The binder, a nanobody, covers a surface made mostly of β-strands on the ATP synthase epsilon chain from Clostridiaceae, where charged side chains lie among aliphatic and aromatic ones. All structures and outcomes here come from computation, not experiment.

Target: MANKLHLEVISPDEVFWDDEVDTAVVRTIEGDVGLMNEHLPMVSPLIVGRIKIVKDGKAREASCAEGVVKIRGNRALVITGAVEWVDEIDIERARKAKERAEQRLEAKKNDVDLDRANIAMTKALNRIKHYERLEK

Starting binder: EVQLVESGGGLVQPGGSLTLSCAASGFPVSDDAMAWYRQAPGKKRELVAAIFADGRTYYMDSVKGRFTISRDNAKNSVYLQMNSLRAEDTAVYYCARREKGFHSETSWGQGTLVTVSS

Computed backbone of the complex, before any changes:
Amino acid sequence: MANKLHLEVISPDEVFWDDEVDTAVVRTIEGDVGLMNEHLPMVSPLIVGRIKIVKDGKAREASCAEGVVKIRGNRALVITGAVEWVDEIDIERARKAKERAEQRLEAKKNDVDLDRANIAMTKALNRIKHYERLEK
Amino acid sequence: EVQLVESGGGLVQPGGSLTLSCAASGFPVSDDAMAWYRQAPGKKRELVAAIFADGRTYYMDSVKGRFTISRDNAKNSVYLQMNSLRAEDTAVYYCARREKGFHSETSWGQGTLVTVSS
Repeated sequence: MANKLHLEVISPDEVFWDDEVDTAVVRTIEGDVGLMNEHLPMVSPLIVGRIKIVKDGKAREASCAEGVVKIRGNRALVITGAVEWVDEIDIERARKAKERAEQRLEAKKNDVDLDRANIAMTKALNRIKHYERLEK
Repeated sequence: EVQLVESGGGLVQPGGSLTLSCAASGFPVSDDAMAWYRQAPGKKRELVAAIFADGRTYYMDSVKGRFTISRDNAKNSVYLQMNSLRAEDTAVYYCARREKGFHSETSWGQGTLVTVSS
């Protein structure tokens, strides 16, 4: 547990991630693969799916286009055509859900926060196609 | 406070060379991924090259073999050597720092204009 995997995730638009992780899960043509320190060397095509990144016991998921993963020793490199955090896809809808949260505050007069309003709207967005199938 | 100041842009003929410099302050350039991005008028910004903390580099396909990113830790600076310049390389070039962590943001410089023209 002392040594961590160093993950790099790159797209044509940005260096998306460059940091140590506890583990990462990527979707390859052969299924989901957990990446961790001292993984056997591997190069595999990625299919459209999610990358789950776990750092310091916390997890966040990004949507990811097709690409390649390469891992050797304590390093993993993901190159993909597009990548973005799933929760940031919903940011603009979260802001519009603020209007609904304000209506809820009027009705209840309690501590409804923007994150709960955003989460409720995010559940309505769970019909975003392939990504939801890939969470499992 | 993090600051990134680009310099070295200018007008150059096709086939020519320029060296861009990025002076960083507020953090060591050796600790994070450093990158050059560019944005031509009417186009979205694109990643041109990156240099990671361990010295490994990444280049977009169209600049491989022509551009070289490098880092001088003593001067806390990052460079982009651009050779064999083409009209398509005309853009504002930005130095950037990629912070670590889930809610990190990219820190940007002001940009330096490179024009490749006869």

Numbering runs sequentially along each chain, not by an antibody scheme. Each mutant is made from, and compared with, the best binder so far, called the template.

## Position 58

What does Y58M do in CDR2? It underperforms in silico and is dropped. Methionine lies against target I10 just as tyrosine does, so the contacts do not readily explain the difference.

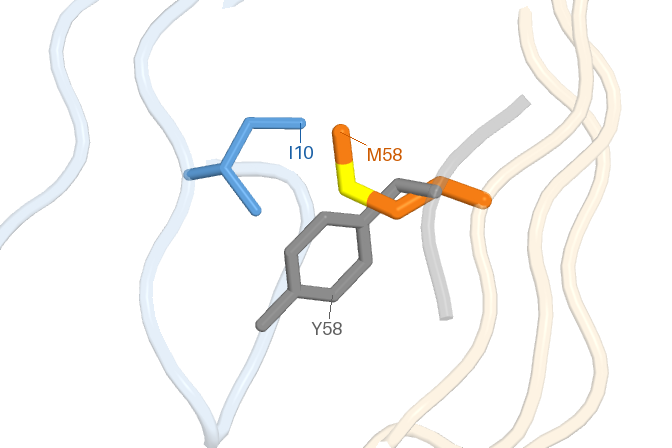
Y58M is shown with the old side chain gray, the new one orange and target I10 blue. In every panel, a dashed line is a polar contact in that particular model; the discussion ignores those that don't recur across predictions.

## Position 57

How does the neighbouring T57L fare? It outperforms in silico and becomes the template. Neither side chain touches the target steadily, but the backbone of binder A53 gains a hydrogen bond to target D18, suggesting an indirect effect on CDR2.

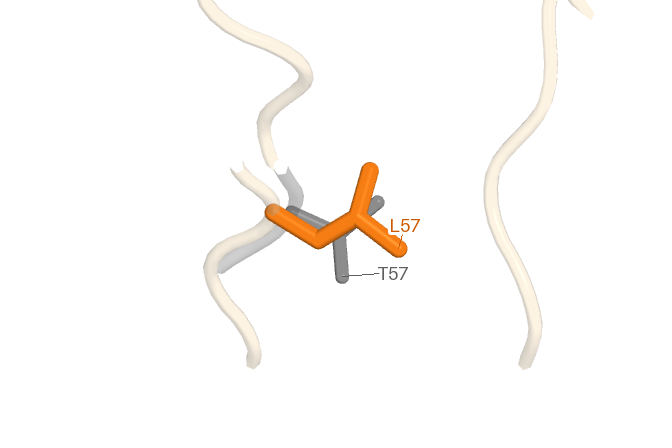
T57L is shown with no target residue close enough to draw.

## Position 98

What follows from R98Y in CDR3? The mutant underperforms heavily in silico. Arginine rests against target V15 and F16 and hydrogen-bonds to their backbone. With tyrosine no reliable complex is predicted, perhaps because a rigid ring cannot reproduce those bonds.

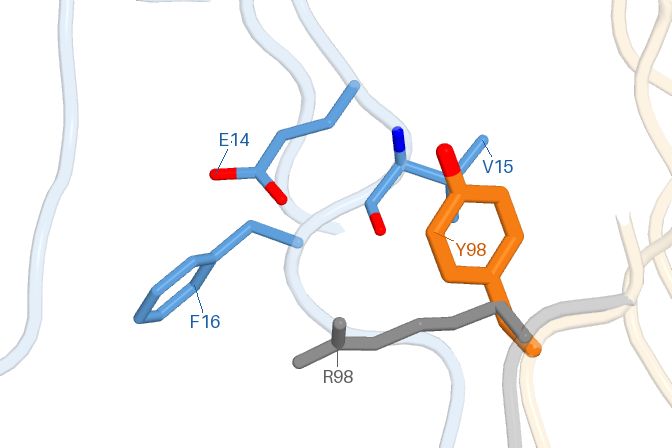
R98Y is laid onto the template's pose beside target E14, V15 and F16.

## Position 101

How does G101N compare? In silico, it underperforms by a wide margin. The glycine backbone hydrogen-bonds to target D19, whereas the mutant's placement is uncertain. A side chain may crowd this spot or restrict the bend of CDR3.

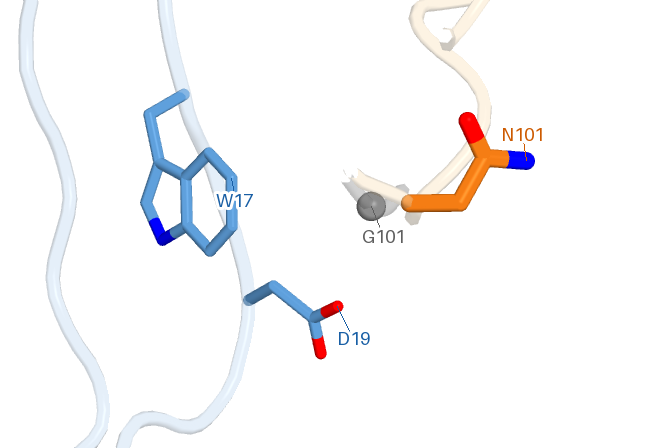
G101N appears with target W17 and D19.

## Positions 52 and 102

What happens with F52K+F102Y? The pair greatly underperforms in silico, with no dependable binding mode. In the template, F52 covers target E8, I10, V15 and D18, while F102 nestles among target residues including W17, I53 and W85. Both mutations add polarity at packed positions, and either could be responsible.

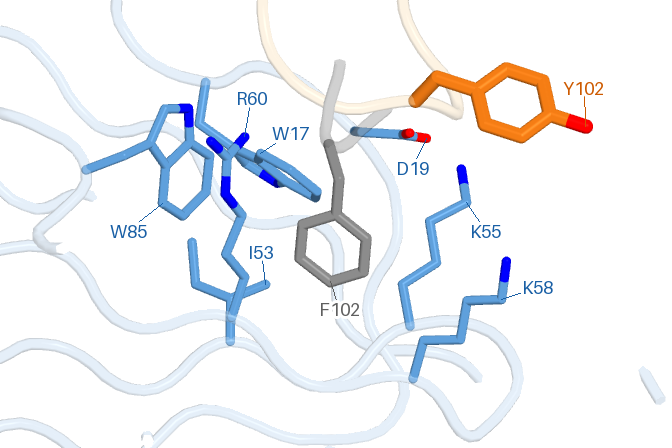
F102Y is overlaid on the template's pose among target W17, I53, R60 and W85.

## Position 52

And F52Y by itself? It underperforms severely in silico. Tyrosine adds only a hydroxyl to the ring that meets target I10 and V15, yet the binder can no longer be placed reliably. The site seems to suit a wholly nonpolar ring.

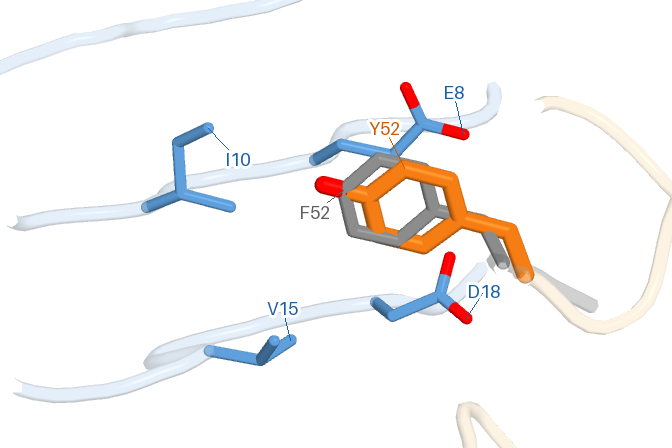
F52Y is drawn with target E8, I10, V15 and D18.

## Positions 33 and 58

Where does A33R+Y58V rank? It underperforms the template by far in silico, and its pose is unresolved. Arginine may be too large where A33 of CDR1 meets target D18, and valine may fall short of target I10, which Y58 touches. The two effects cannot be separated.

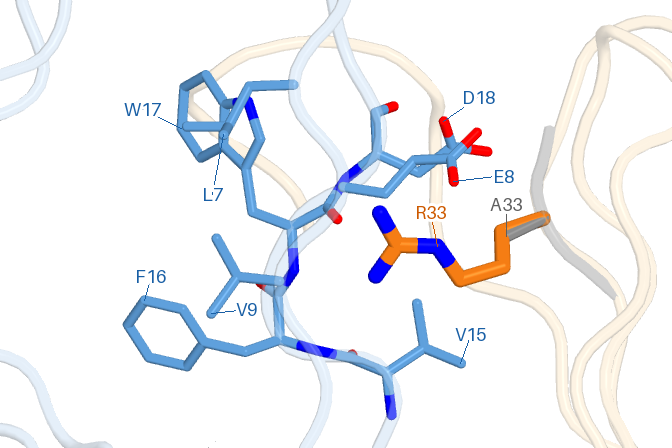
A33R is set onto the template's pose near target E8, V15, W17 and D18.

## Positions 32 and 102

What comes of D32T+F102V? This mutant strongly underperforms in silico and yields no trustworthy complex. Binder D32 only grazes target D18, whereas F102 fills the pocket around target W17, I53 and W85. Losing the ring is the likelier cause, though neither mutation is tested alone.

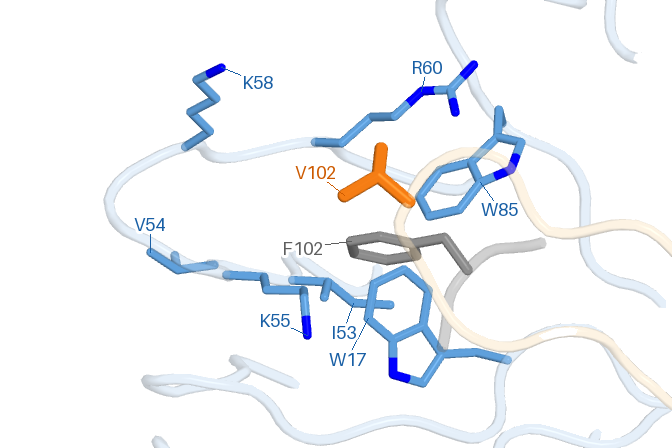
F102V is shown among target W17, I53, R60 and W85.

## Position 53

What is the effect of A53S? The mutant outperforms in silico and takes over as template, carrying T57L along. Serine keeps the backbone hydrogen bond to target D18 and adds one from its hydroxyl, while the backbone of binder A33 also bonds to D18. Better pairing of this carboxylate probably explains the gain.

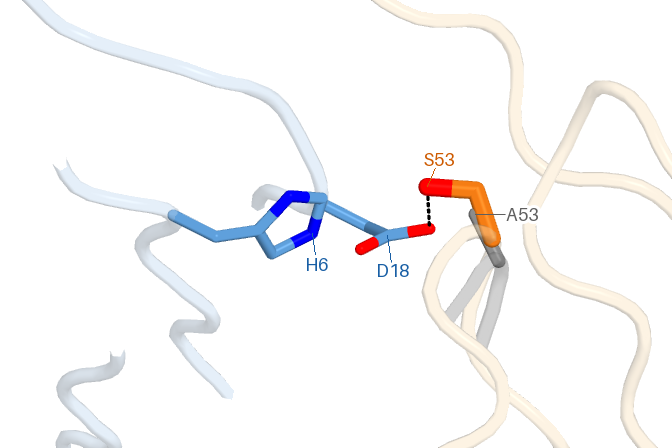
A53S appears beside target H6 and D18.

## Position 56

How does R56S perform? In silico it underperforms sharply, leaving the binding mode in doubt. Arginine forms a salt bridge with target E8 while lying against the like-charged target R75. Serine is short and neutral, and losing the bridge presumably outweighs any relief from repulsion.

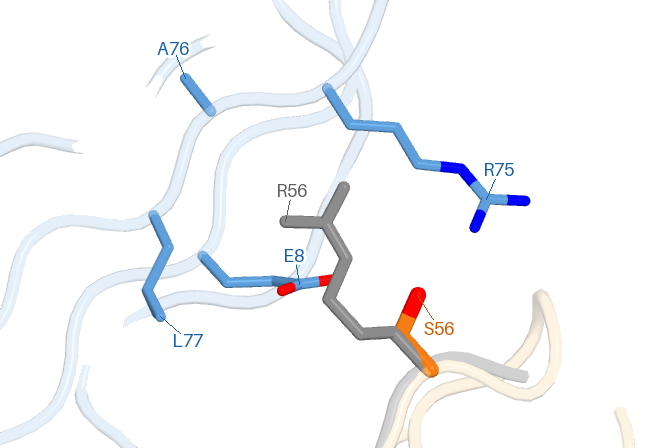
R56S is laid onto the template's pose near target E8, R75 and L77.

## Positions 32 and 102 again

What about D32H+F102V? It underperforms greatly in silico, with no reliable placement. As before, the mutations replace a glancing contact with target D18 and the ring lying against target W17 and W85. F102V is common to both pairs, which casts suspicion on it without isolating it.

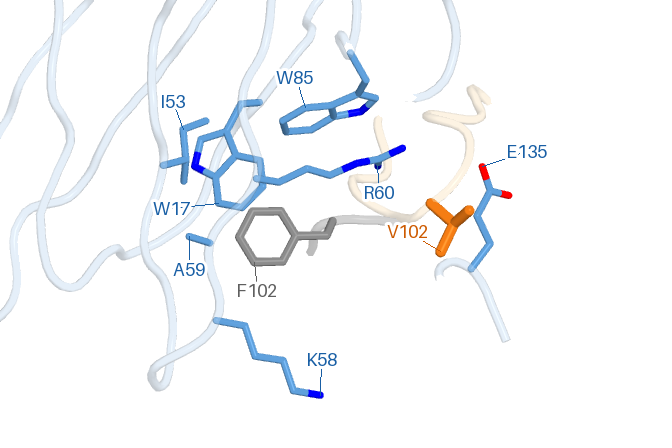
F102V is overlaid on the template's pose with target W17, I53, R60 and W85.

## Positions 54 and 103

How does D54T+H103Y turn out? It outperforms in silico, and both mutations join the template. Binder D54 has a salt bridge to target R75 but sits near the acidic target E8 and D18. Neutral threonine hydrogen-bonds to E8 and rests against target H6 and R75, plausibly easing repulsion.

In CDR3, tyrosine leans on target R60, which histidine scarcely reaches. Among other shifts, binder K100 gains a hydrogen bond to the backbone of target D18. Either mutation, or both, may supply the benefit.

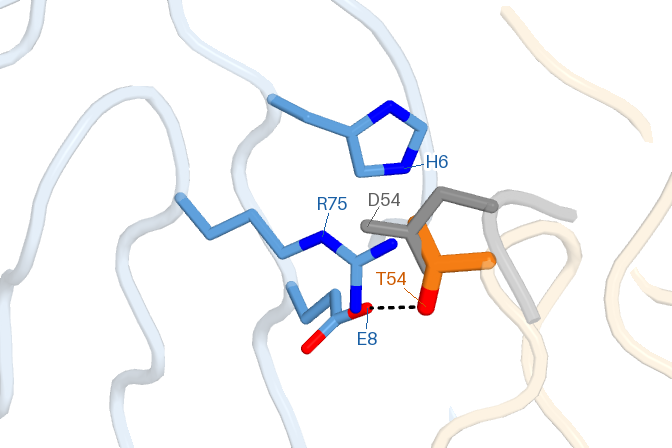
D54T is drawn with target H6, E8 and R75.

## Position 54

What does T54A change? It performs on a par with the template in silico, so threonine stays. Alanine gives up the hydrogen bond to target E8 and most of the packing, suggesting that these matter little. Any earlier benefit at this position may come from removing the negative charge.

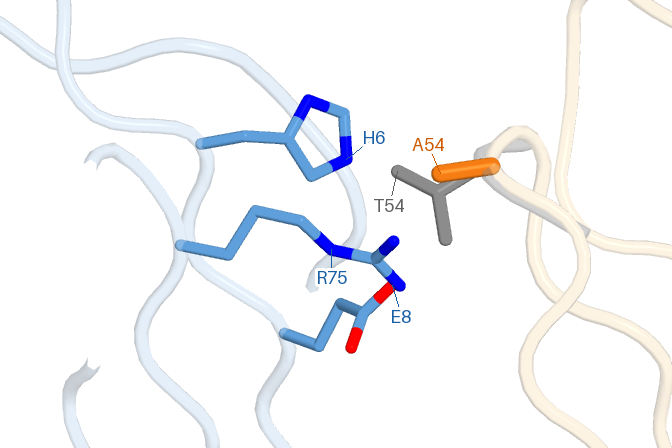
T54A appears with target H6, E8 and R75.

## Position 101 again

Where does G101F land? It underperforms drastically in silico. The template's backbone bond to target D19 gives way to an uncertain pose. Since polar asparagine and nonpolar phenylalanine fare alike, glycine's small size or flexibility is probably what counts.

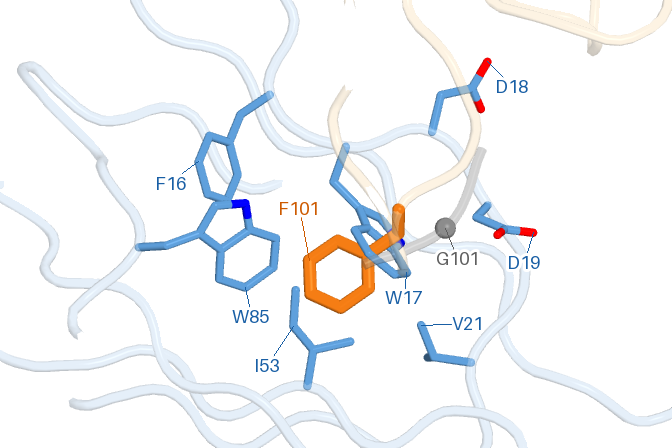
G101F is set onto the template's pose near target W17, D18 and D19.

## Position 53 again

How does S53N compare with the template? It underperforms in silico, and serine is kept. Asparagine engages target D18 more extensively and hydrogen-bonds to target H6, but binder L47 and K100 lose their bonds to the backbone of target P12 and D18, respectively. The larger side chain may gain local contacts by nudging the rest of the binder out of place.

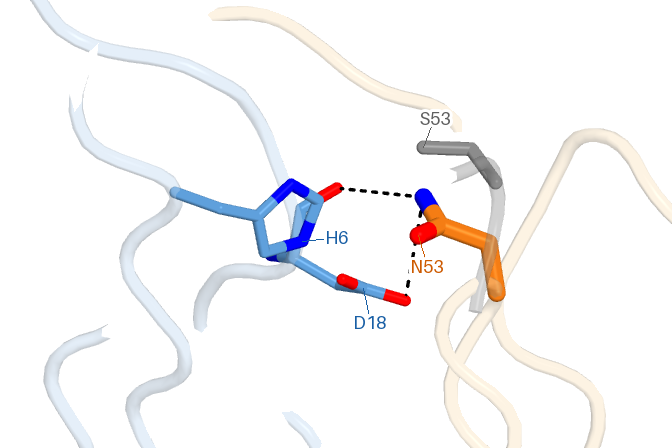
S53N is shown beside target H6 and D18.

## Positions 58 and 100

What results from Y58I+K100D? The pair underperforms markedly in silico, giving no credible complex. Binder K100 lies against target D19 and bonds to the backbone of target D18, so aspartate there would likely be repelled. Isoleucine also removes the ring that meets target I10, and both changes may contribute.

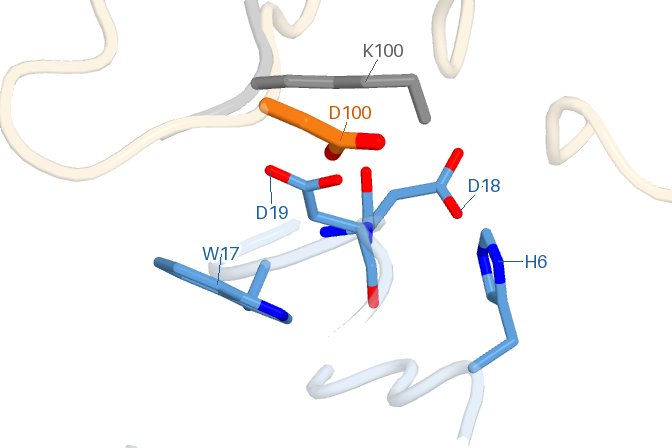
K100D is laid onto the template's pose near target H6, W17, D18 and D19.

## Position 56 again

How does R56Y fare? In silico, it underperforms by a large margin and cannot be positioned with confidence. Arginine now touches target L77 as well as pairing with target E8. Neither small serine nor bulky tyrosine replaces it, which points to a need for its positive charge.

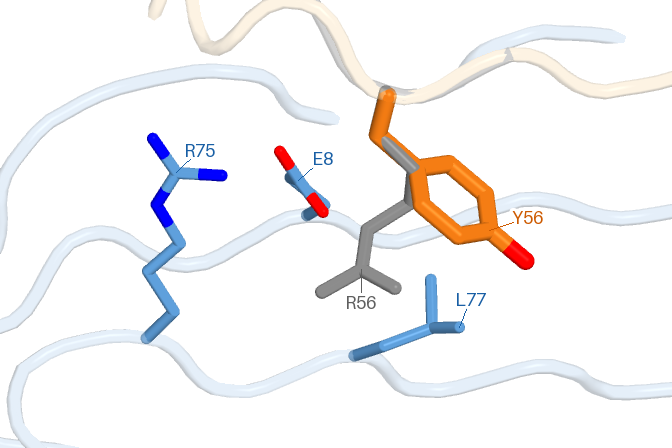
R56Y is overlaid on the template's pose beside target E8, R75 and L77.

## The design and its target

The best design carries A53S+D54T+T57L+H103Y. It far outperforms the starting binder in silico, and its interface is predicted with confidence.

Final binder: EVQLVESGGGLVQPGGSLTLSCAASGFPVSDDAMAWYRQAPGKKRELVAAIFSTGRLYYMDSVKGRFTISRDNAKNSVYLQMNSLRAEDTAVYYCARREKGFYSETSWGQGTLVTVSS

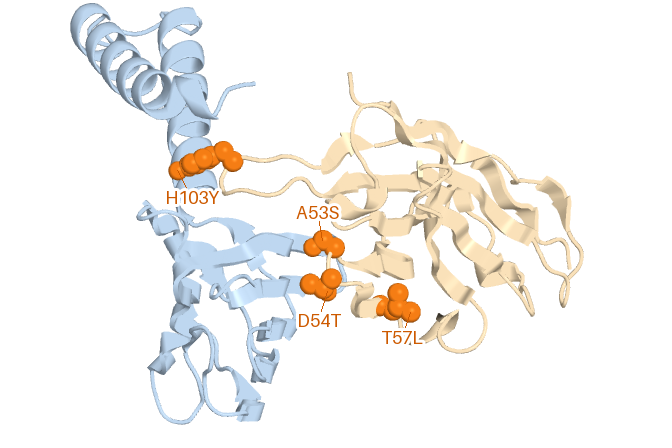
The final complex shows the target in pale blue and the binder in pale orange, with side chains that differ from the start as orange spheres.

The predictions favor a binder with nonpolar rings at two sites: F52 over target I10 and V15, and F102 in the pocket of target W17, I53 and W85, though the evidence for F102 comes only from paired mutations. They also favor R56 to pair with target E8, R98 to bond to the backbone of target F16, and glycine at 101 beside target D19.

Around these, the preferred binder has a small hydrogen-bond donor at 53 for target D18, leucine at 57 and tyrosine at 58. A small neutral residue at 54, lysine at 100 and tyrosine at 103 also appear suitable, with less direct support. The predictions argue against polarity at 52, a side chain at 101 and replacing either arginine, and more tentatively against bulk at 33 or negative charge near target E8, D18 and D19.